# Reshaping a minibinder against a bacterial tetratricopeptide repeat protein

Target sequence: MSSGFRDWCLMSQAKQQKLGKRETRDLDVEIGFLEGLVGKDPQYVEALQLLADDYTRRGRINDGLRVDHQLKSLRPGDPEVLFNLACSLCLAGELEPAIDELLRAIEAGYRDFDWMLKDPDLAAARKDPAFRKVRDQLKILKDEL

Starting design, an 83-residue minibinder: MDEEQKEKAIKAIKNFVDFILPFDDFLEENPDLTEEELRKLKKFIIRFFRRAAKREGLDDKQIKLLIEELDKTLDELIEKKFK

Co-folded model of the target and the binder:
Amino acid sequence: MSSGFRDWCLMSQAKQQKLGKRETRDLDVEIGFLEGLVGKDPQYVEALQLLADDYTRRGRINDGLRVDHQLKSLRPGDPEVLFNLACSLCLAGELEPAIDELLRAIEAGYRDFDWMLKDPDLAAARKDPAFRKVRDQLKILKDEL
Amino acid sequence: MDEEQKEKAIKAIKNFVDFILPFDDFLEENPDLTEEELRKLKKFIIRFFRRAAKREGLDDKQIKLLIEELDKTLDELIEKKFK
Repeated sequence: MSSGFRDWCLMSQAKQQKLGKRETRDLDVEIGFLEGLVGKDPQYVEALQLLADDYTRRGRINDGLRVDHQLKSLRPGDPEVLFNLACSLCLAGELEPAIDELLRAIEAGYRDFDWMLKDPDLAAARKDPAFRKVRDQLKILKDEL
Repeated sequence: MDEEQKEKAIKAIKNFVDFILPFDDFLEENPDLTEEELRKLKKFIIRFFRRAAKREGLDDKQIKLLIEELDKTLDELIEKKFK
């Protein structure tokens, strides 16, 4: 996980839709371990982050959303936490709340704008007319670089 | 051992315990897991621990020693389950 930009990209793009039986089982074992770990320590942010990622990779979108909400309550000003919550909201079909969280992530310091515009998890939010608010904010910040 | 080294050692021991006890509990709660599945879980735990140890500021030599001990301890727990 920690070395895994390539693994993260695979999870975000294709593997959610085409997981094999072995990869599904391995993920379920990881989830079970992480659930036990966070059950004993509900404030273990790093374990919660991995659990949210594994839920999303497994297609358990509402479970991942629940954990991303929990992460926001633990780290409300963390730009990566806010960005991941936006992705989970978008995957759950809550497009305007996802856009609101993207704006909060930008306000909190999130700056990987290229990824924000390309992340497959945000595809539906980018098509929503309210996403203009994000594009407008990105334009302002790029002019200030 | 100076205070900085003591603090790092205490943090590393805490991280080590943070993985061992839940792993042992997980083995007990999931009797149907195969040895292959547990070895894959072990690799996941070691990657997670390595990342956490680097974040705490341990050098590569300290991390290697702790990972060797974690690997050995997790192997012993897996072997105990399948004896």

The design rests helices 1 and 2, and the loop between them, against a largely helical target surface. Binder Pro22, Phe23, Phe26, Leu41 and Ile45 surround target Phe33, while binder Phe44 and Phe48 reach target Leu50. Binder Asp25, Glu37, Lys40 and Arg55 form salt bridges with target Lys40, Arg25, Asp26 and Glu46, respectively.

All structures and outcomes here come from computation, not experiment. Each trial alters the incumbent, the best design so far. Residues belong to the binder unless marked as the target's.

## Trial 1

Problem: Is it true that Phe19Tyr/Ile45Phe would leave predicted binding unaffected?

Solution: No, predicted binding drops sharply. On helix 1, Phe19 only grazes the target, whereas tyrosine packs against target Leu37 and Tyr44. On helix 2, Phe45 retains isoleucine's contact with target Phe33, but Pro22 loses its own. The added bulk may crowd that ring.

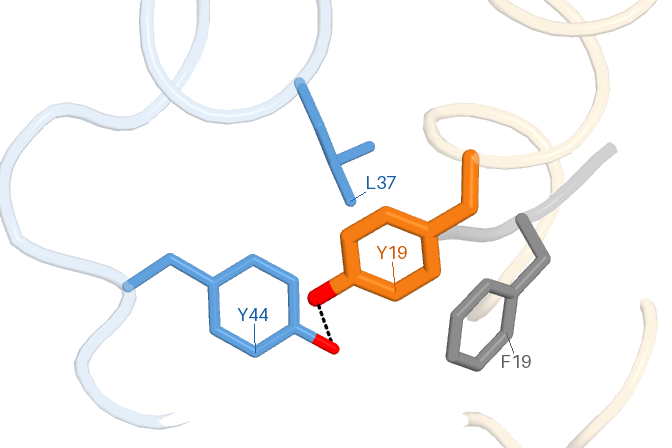
Phe19Tyr beside target Leu37 and Tyr44, with the old side chain gray, the new one orange and target residues blue. Only one of the repeated predictions is pictured each time, with dashes for its possible hydrogen bonds; the description keeps to bonds found in a majority of the models.

## Trial 2

Problem: Does Lys40Arg/Phe44Ile weaken modelled binding?

Solution: Yes, modelled binding weakens greatly. Arginine keeps the salt bridge to target Asp26 but presses against the similarly charged target Arg22. Ile44 still touches target Glu30 while losing target Leu34 and Leu50, probably because it lacks the ring's reach.

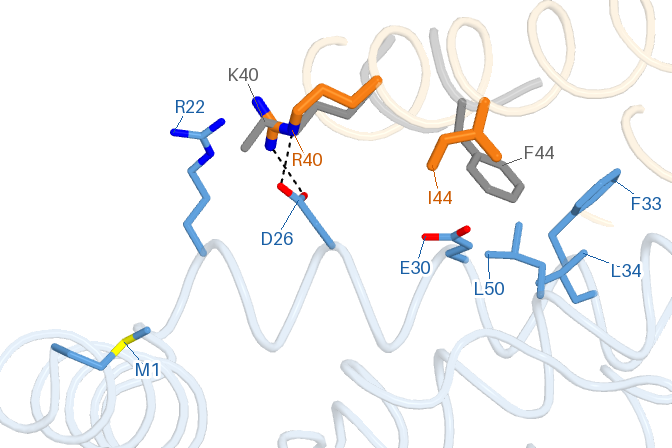
Lys40Arg/Phe44Ile with target Arg22, Asp26, Glu30, Leu34 and Leu50.

## Trial 3

Problem: Does Asp18Ser/Glu37Lys make this binder stickier in the prediction?

Solution: No, it is predicted to be less sticky. Serine, like aspartate, only brushes target Leu37. Reversing the charge at position 37 on helix 2 trades packing and a salt bridge with target Arg25 for a bridge to target Asp26, apparently a poor exchange.

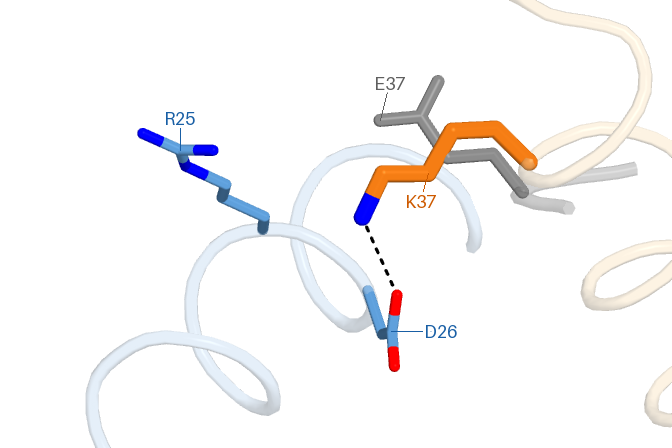
Glu37Lys with target Arg25 and Asp26.

## Trial 4

Problem: Verdict on Leu33Phe/Glu37Asn/Phe48Pro/Arg51Lys?

Solution: Strongly detrimental to predicted binding. Loop position 33 still touches target Val29, and Lys51 gains a hydrogen bond to target Gln49. However, Asn37 lets go of target Arg25, and Pro48 loses target Leu50 and may distort helix 2. The pose shifts, breaking the salt bridges of Asp25 and Lys40.

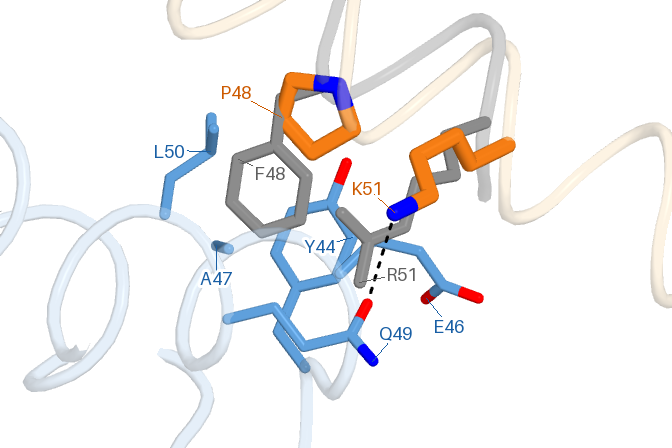
Phe48Pro/Arg51Lys near target Glu46, Gln49 and Leu50, with the old binder overlaid on the new pose.

## Trial 5

Problem: Compared with the incumbent, does Phe23Ile/Asp25Tyr/Glu37Val/Arg51Leu improve computed binding?

Solution: No, computed binding declines steeply. The changes remove an aromatic partner of target Phe33 and the acids paired with target Lys40 and Arg25. These losses may matter, but the variant cannot be placed reliably, so its contacts are unknown.

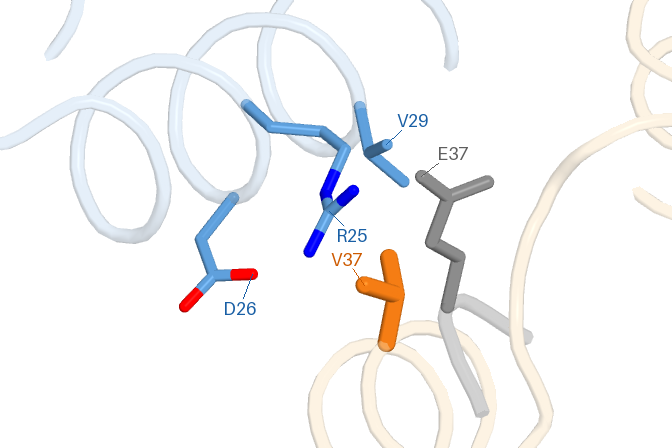
Glu37Val with target Arg25, Asp26 and Val29.

## Trial 6

Problem: How would Arg51Ala/Ala52Val change the binder's engagement with the target?

Solution: It strengthens predicted engagement, and this variant becomes the incumbent. Arg51 only skims target Leu50, and Ala52 has no lasting partner. Now Ala51 packs against target Phe5 and Trp8, and Val52 against target Phe5 and Glu46. Arg55 also reaches target Phe5. Compact nonpolar side chains plausibly let these target rings settle against helix 2.

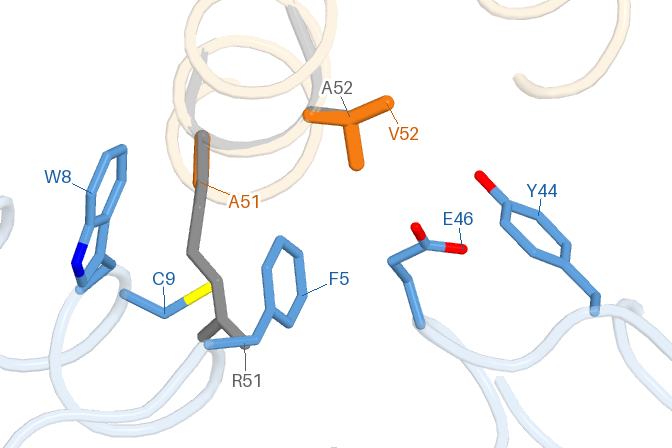
Arg51Ala/Ala52Val near target Phe5, Trp8 and Glu46, with the old binder overlaid on the new pose.

## Trial 7

Problem: Is it true that Pro22Trp/Phe48Tyr/Val52Asp/Lys54Glu would leave predicted binding unaffected?

Solution: Yes, predicted binding is essentially unaffected, though the pose differs. Position 22 moves from target Leu37 to target Gly4, Phe5 and Trp8. Tyr48 keeps target Phe5 and adds target Cys9, but leaves target Glu46, Ala47 and Leu50. The acids at 52 and 54 lose their predecessors' packing. New contacts may offset those lost, and the incumbent stays.

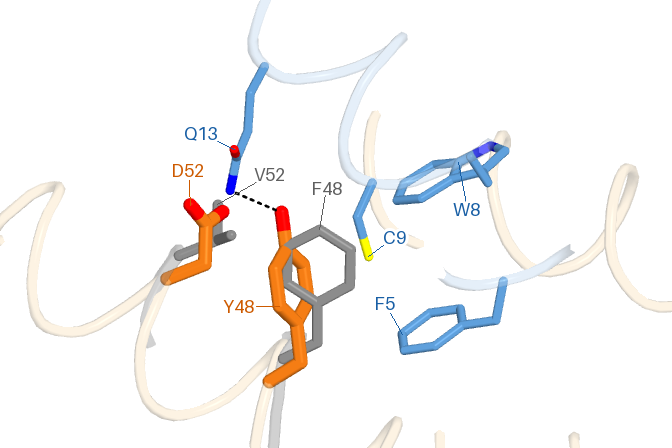
Phe48Tyr/Val52Asp near target Phe5, Trp8 and Cys9, with the old binder overlaid on the new pose.

## Trial 8

Problem: Does Phe44Leu/Ile45Lys weaken modelled binding?

Solution: Yes, modelled binding is much weaker. Leu44 gains target Phe33 but falls short of target Leu50. Lys45 abandons target Phe33, whose hydrophobic surroundings probably suit a charge poorly. As the pose shifts, Phe23 loses that ring too, and Asp25 loses its salt bridge.

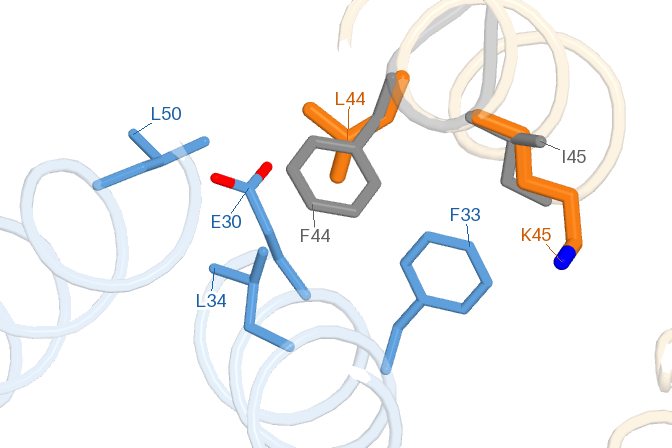
Phe44Leu/Ile45Lys near target Phe33, Leu34 and Leu50, with the old binder overlaid on the new pose.

## Trial 9

Problem: Does Lys40Phe/Phe44Val make this binder stickier in the prediction?

Solution: No, it is predicted to be far less sticky. Phe40 touches target Asp26 but cannot form lysine's salt bridge. Val44 keeps target Glu30 yet misses target Leu34 and Leu50, again suggesting that this position needs reach. Val52 and Arg55 also release target Phe5.

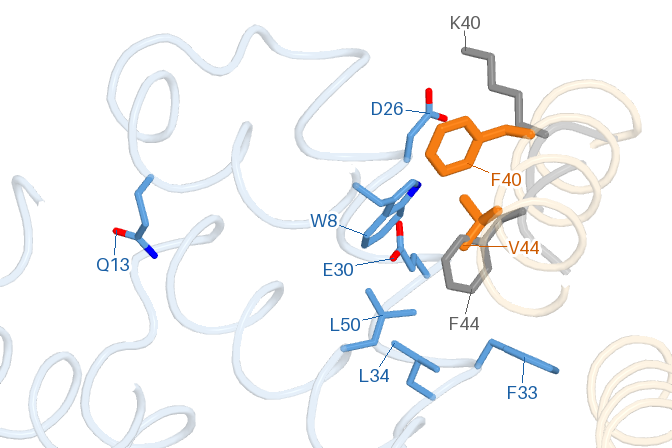
Lys40Phe/Phe44Val with target Asp26, Glu30, Leu34 and Leu50.

## Trial 10

Problem: Verdict on Phe19Val/Phe23Tyr/Leu41Phe/Ile45Met?

Solution: Highly detrimental to computed binding. All these positions touch target Phe33 in the incumbent. Phe41 and Met45 maintain that contact, but Val19 and Tyr23 do not, and Asp25 loses its salt bridge. Larger side chains on helix 2 may push helix 1 away.

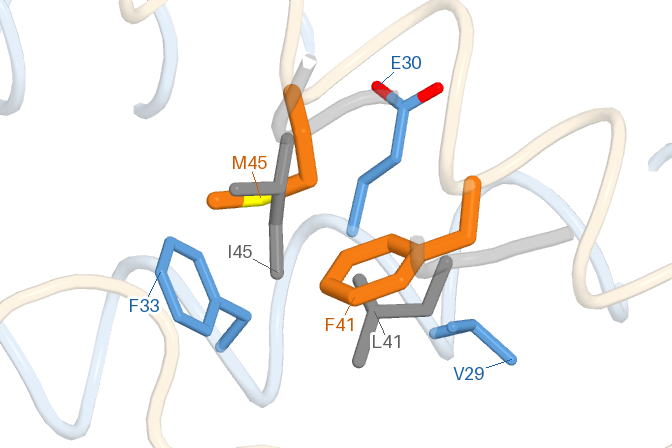
Leu41Phe/Ile45Met with target Val29, Glu30 and Phe33.

## Trial 11

Problem: Compared with the incumbent, does Phe19Tyr/Leu33Trp improve computed binding?

Solution: No, computed binding falls dramatically. Phe19, which lies against target Phe33, acquires a polar hydroxyl, while Leu33, against target Val29, becomes much bulkier. Either could disturb the fit, but no trustworthy pose emerges to explain the loss.

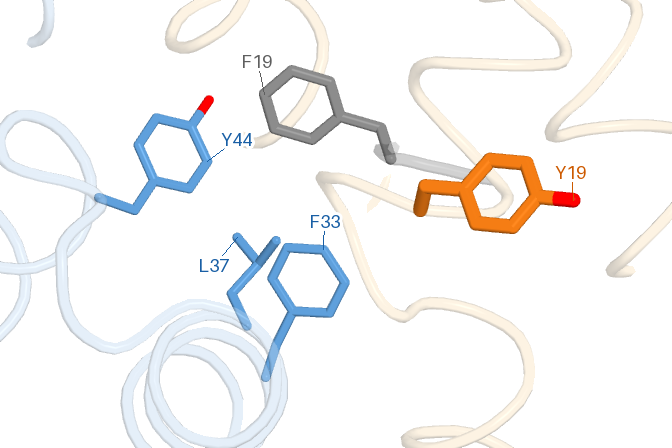
Phe19Tyr near target Phe33, Leu37 and Tyr44, with the variant overlaid on the earlier design's pose.

## Trial 12

Problem: How would Leu33Phe/Leu41Ser change the binder's engagement with the target?

Solution: It greatly weakens predicted engagement. Both leucines pack against target Val29, and Leu41 also meets target Phe33. Small, polar serine would probably leave a gap there, though the variant's placement is too uncertain to tell.

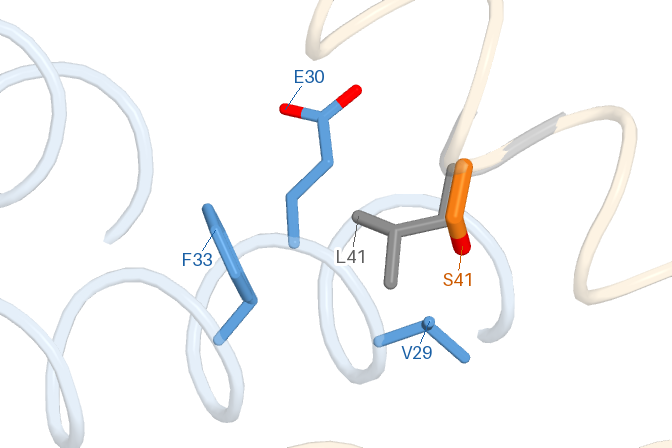
Leu41Ser near target Val29, Glu30 and Phe33, with the variant overlaid on the earlier design's pose.

## Trial 13

Problem: Is it true that Pro22Glu/Arg55Met would leave predicted binding unaffected?

Solution: Yes, predicted binding is about the same, and the incumbent remains. The binder sits differently: position 22 leaves target Leu37, and position 55 gives up target Phe5 and the bridge to target Glu46. Neither new residue finds a stable partner, so these contacts do not explain the tie.

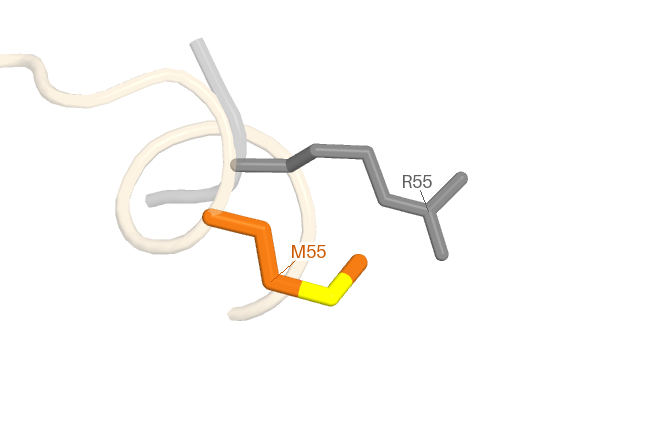
Arg55Met with the old binder overlaid on the new pose and no target residue near enough to draw.

## Trial 14

Problem: Does Phe44Tyr/Ile45Arg weaken modelled binding?

Solution: Yes, modelled binding weakens severely. The binder adopts another pose, in which position 44 loses target Glu30, Leu34 and Leu50, and position 45 loses target Phe33. A hydroxyl and a charge are probably costly to bury in this mostly nonpolar patch.

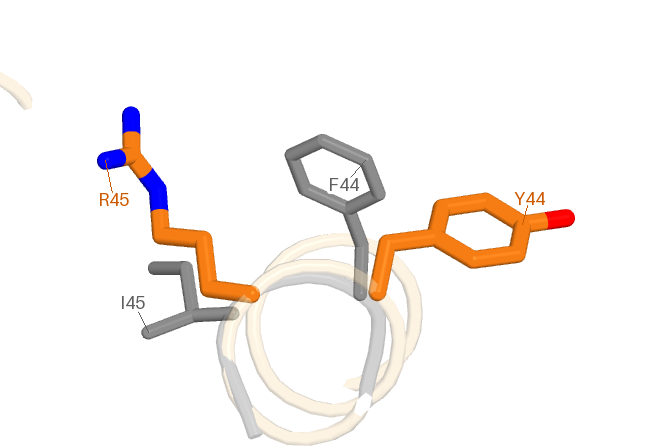
Phe44Tyr/Ile45Arg with the old binder overlaid on the new pose and no target residue within drawing range.

## Trial 15

Problem: Does Asp18Leu/Phe19Leu/Pro22Thr/Arg47Gly make this binder stickier in the prediction?

Solution: Yes, it is predicted to be stickier and becomes the incumbent. Where Asp18 only grazes target Leu37, leucine packs against target Leu37, Lys40 and Tyr44. Leu19 keeps target Phe33 and adds target Leu37. Thr22 extends proline's contact with target Leu37 to target Phe33, Gly36 and Lys40. Asn15 now hydrogen-bonds to target Tyr44, while Gly47 gives up arginine's contact with target Gln13. Helix 1 seems to fit more snugly, though no change can be credited alone.

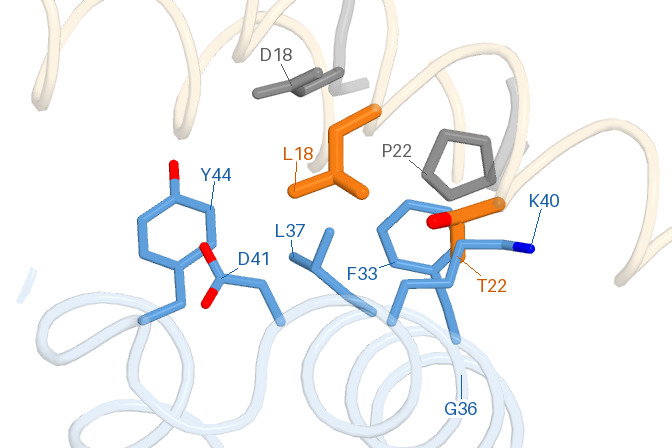
Asp18Leu/Pro22Thr with target Phe33, Gly36, Leu37, Lys40 and Tyr44.

## Trial 16

Problem: Verdict on Leu18Ile/Leu19Phe/Leu41Val/Arg55Glu?

Solution: Detrimental to predicted binding. The pose changes, and none of the new residues holds a consistent contact. The leucines' packing around target Phe33 and Leu37 disappears, and Glu55 replaces the salt bridge to target Glu46 with a charge that may repel it.

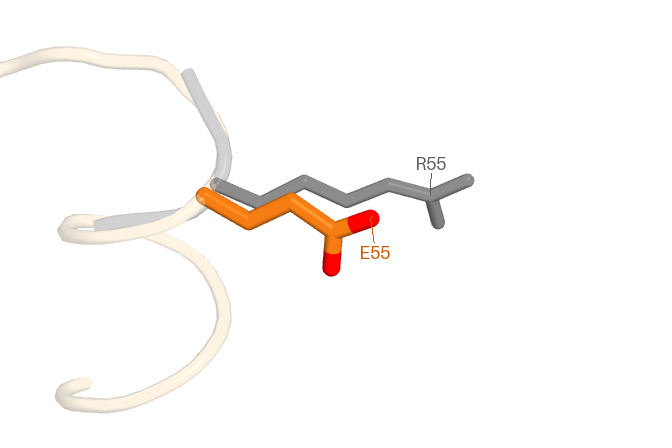
Arg55Glu with the old binder overlaid on the new pose and no target residue close enough to show.

## What this target wants

The best design, from trial 15, carries Asp18Leu/Phe19Leu/Pro22Thr/Arg47Gly/Arg51Ala/Ala52Val. It is predicted to bind better than the start, with a confidently modelled interface.

Final sequence: MDEEQKEKAIKAIKNFVLLILTFDDFLEENPDLTEEELRKLKKFIIGFFRAVAKREGLDDKQIKLLIEELDKTLDELIEKKFK

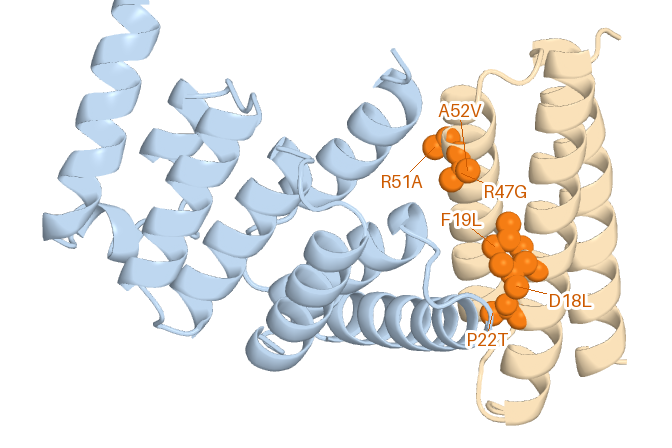
The whole final complex, with the target pale blue, the binder pale orange and side chains that differ from the start as orange spheres.

The predictions favor a hydrophobic core of Phe23, Phe26, Leu33, Leu41 and Ile45 over target Val29 and Phe33, with Phe44 and Phe48 reaching target Leu50. They favor extending it with leucines at 18 and 19 and threonine at 22 around target Leu37, and with compact nonpolar residues at 51 and 52 against target Phe5. At the rim, they favor acids at 25 and 37 facing target Lys40 and Arg25, and lysine at 40 facing target Asp26. Arg55 pairs with target Glu46, although one variant does as well without it.

Because changes always come in groups, single-position lessons remain inferences. Still, the predictions argue against shrinking Phe44 or adding a hydroxyl to it, putting charge or extra bulk at 45, replacing Leu41, enlarging Leu33, and removing the acid at 37.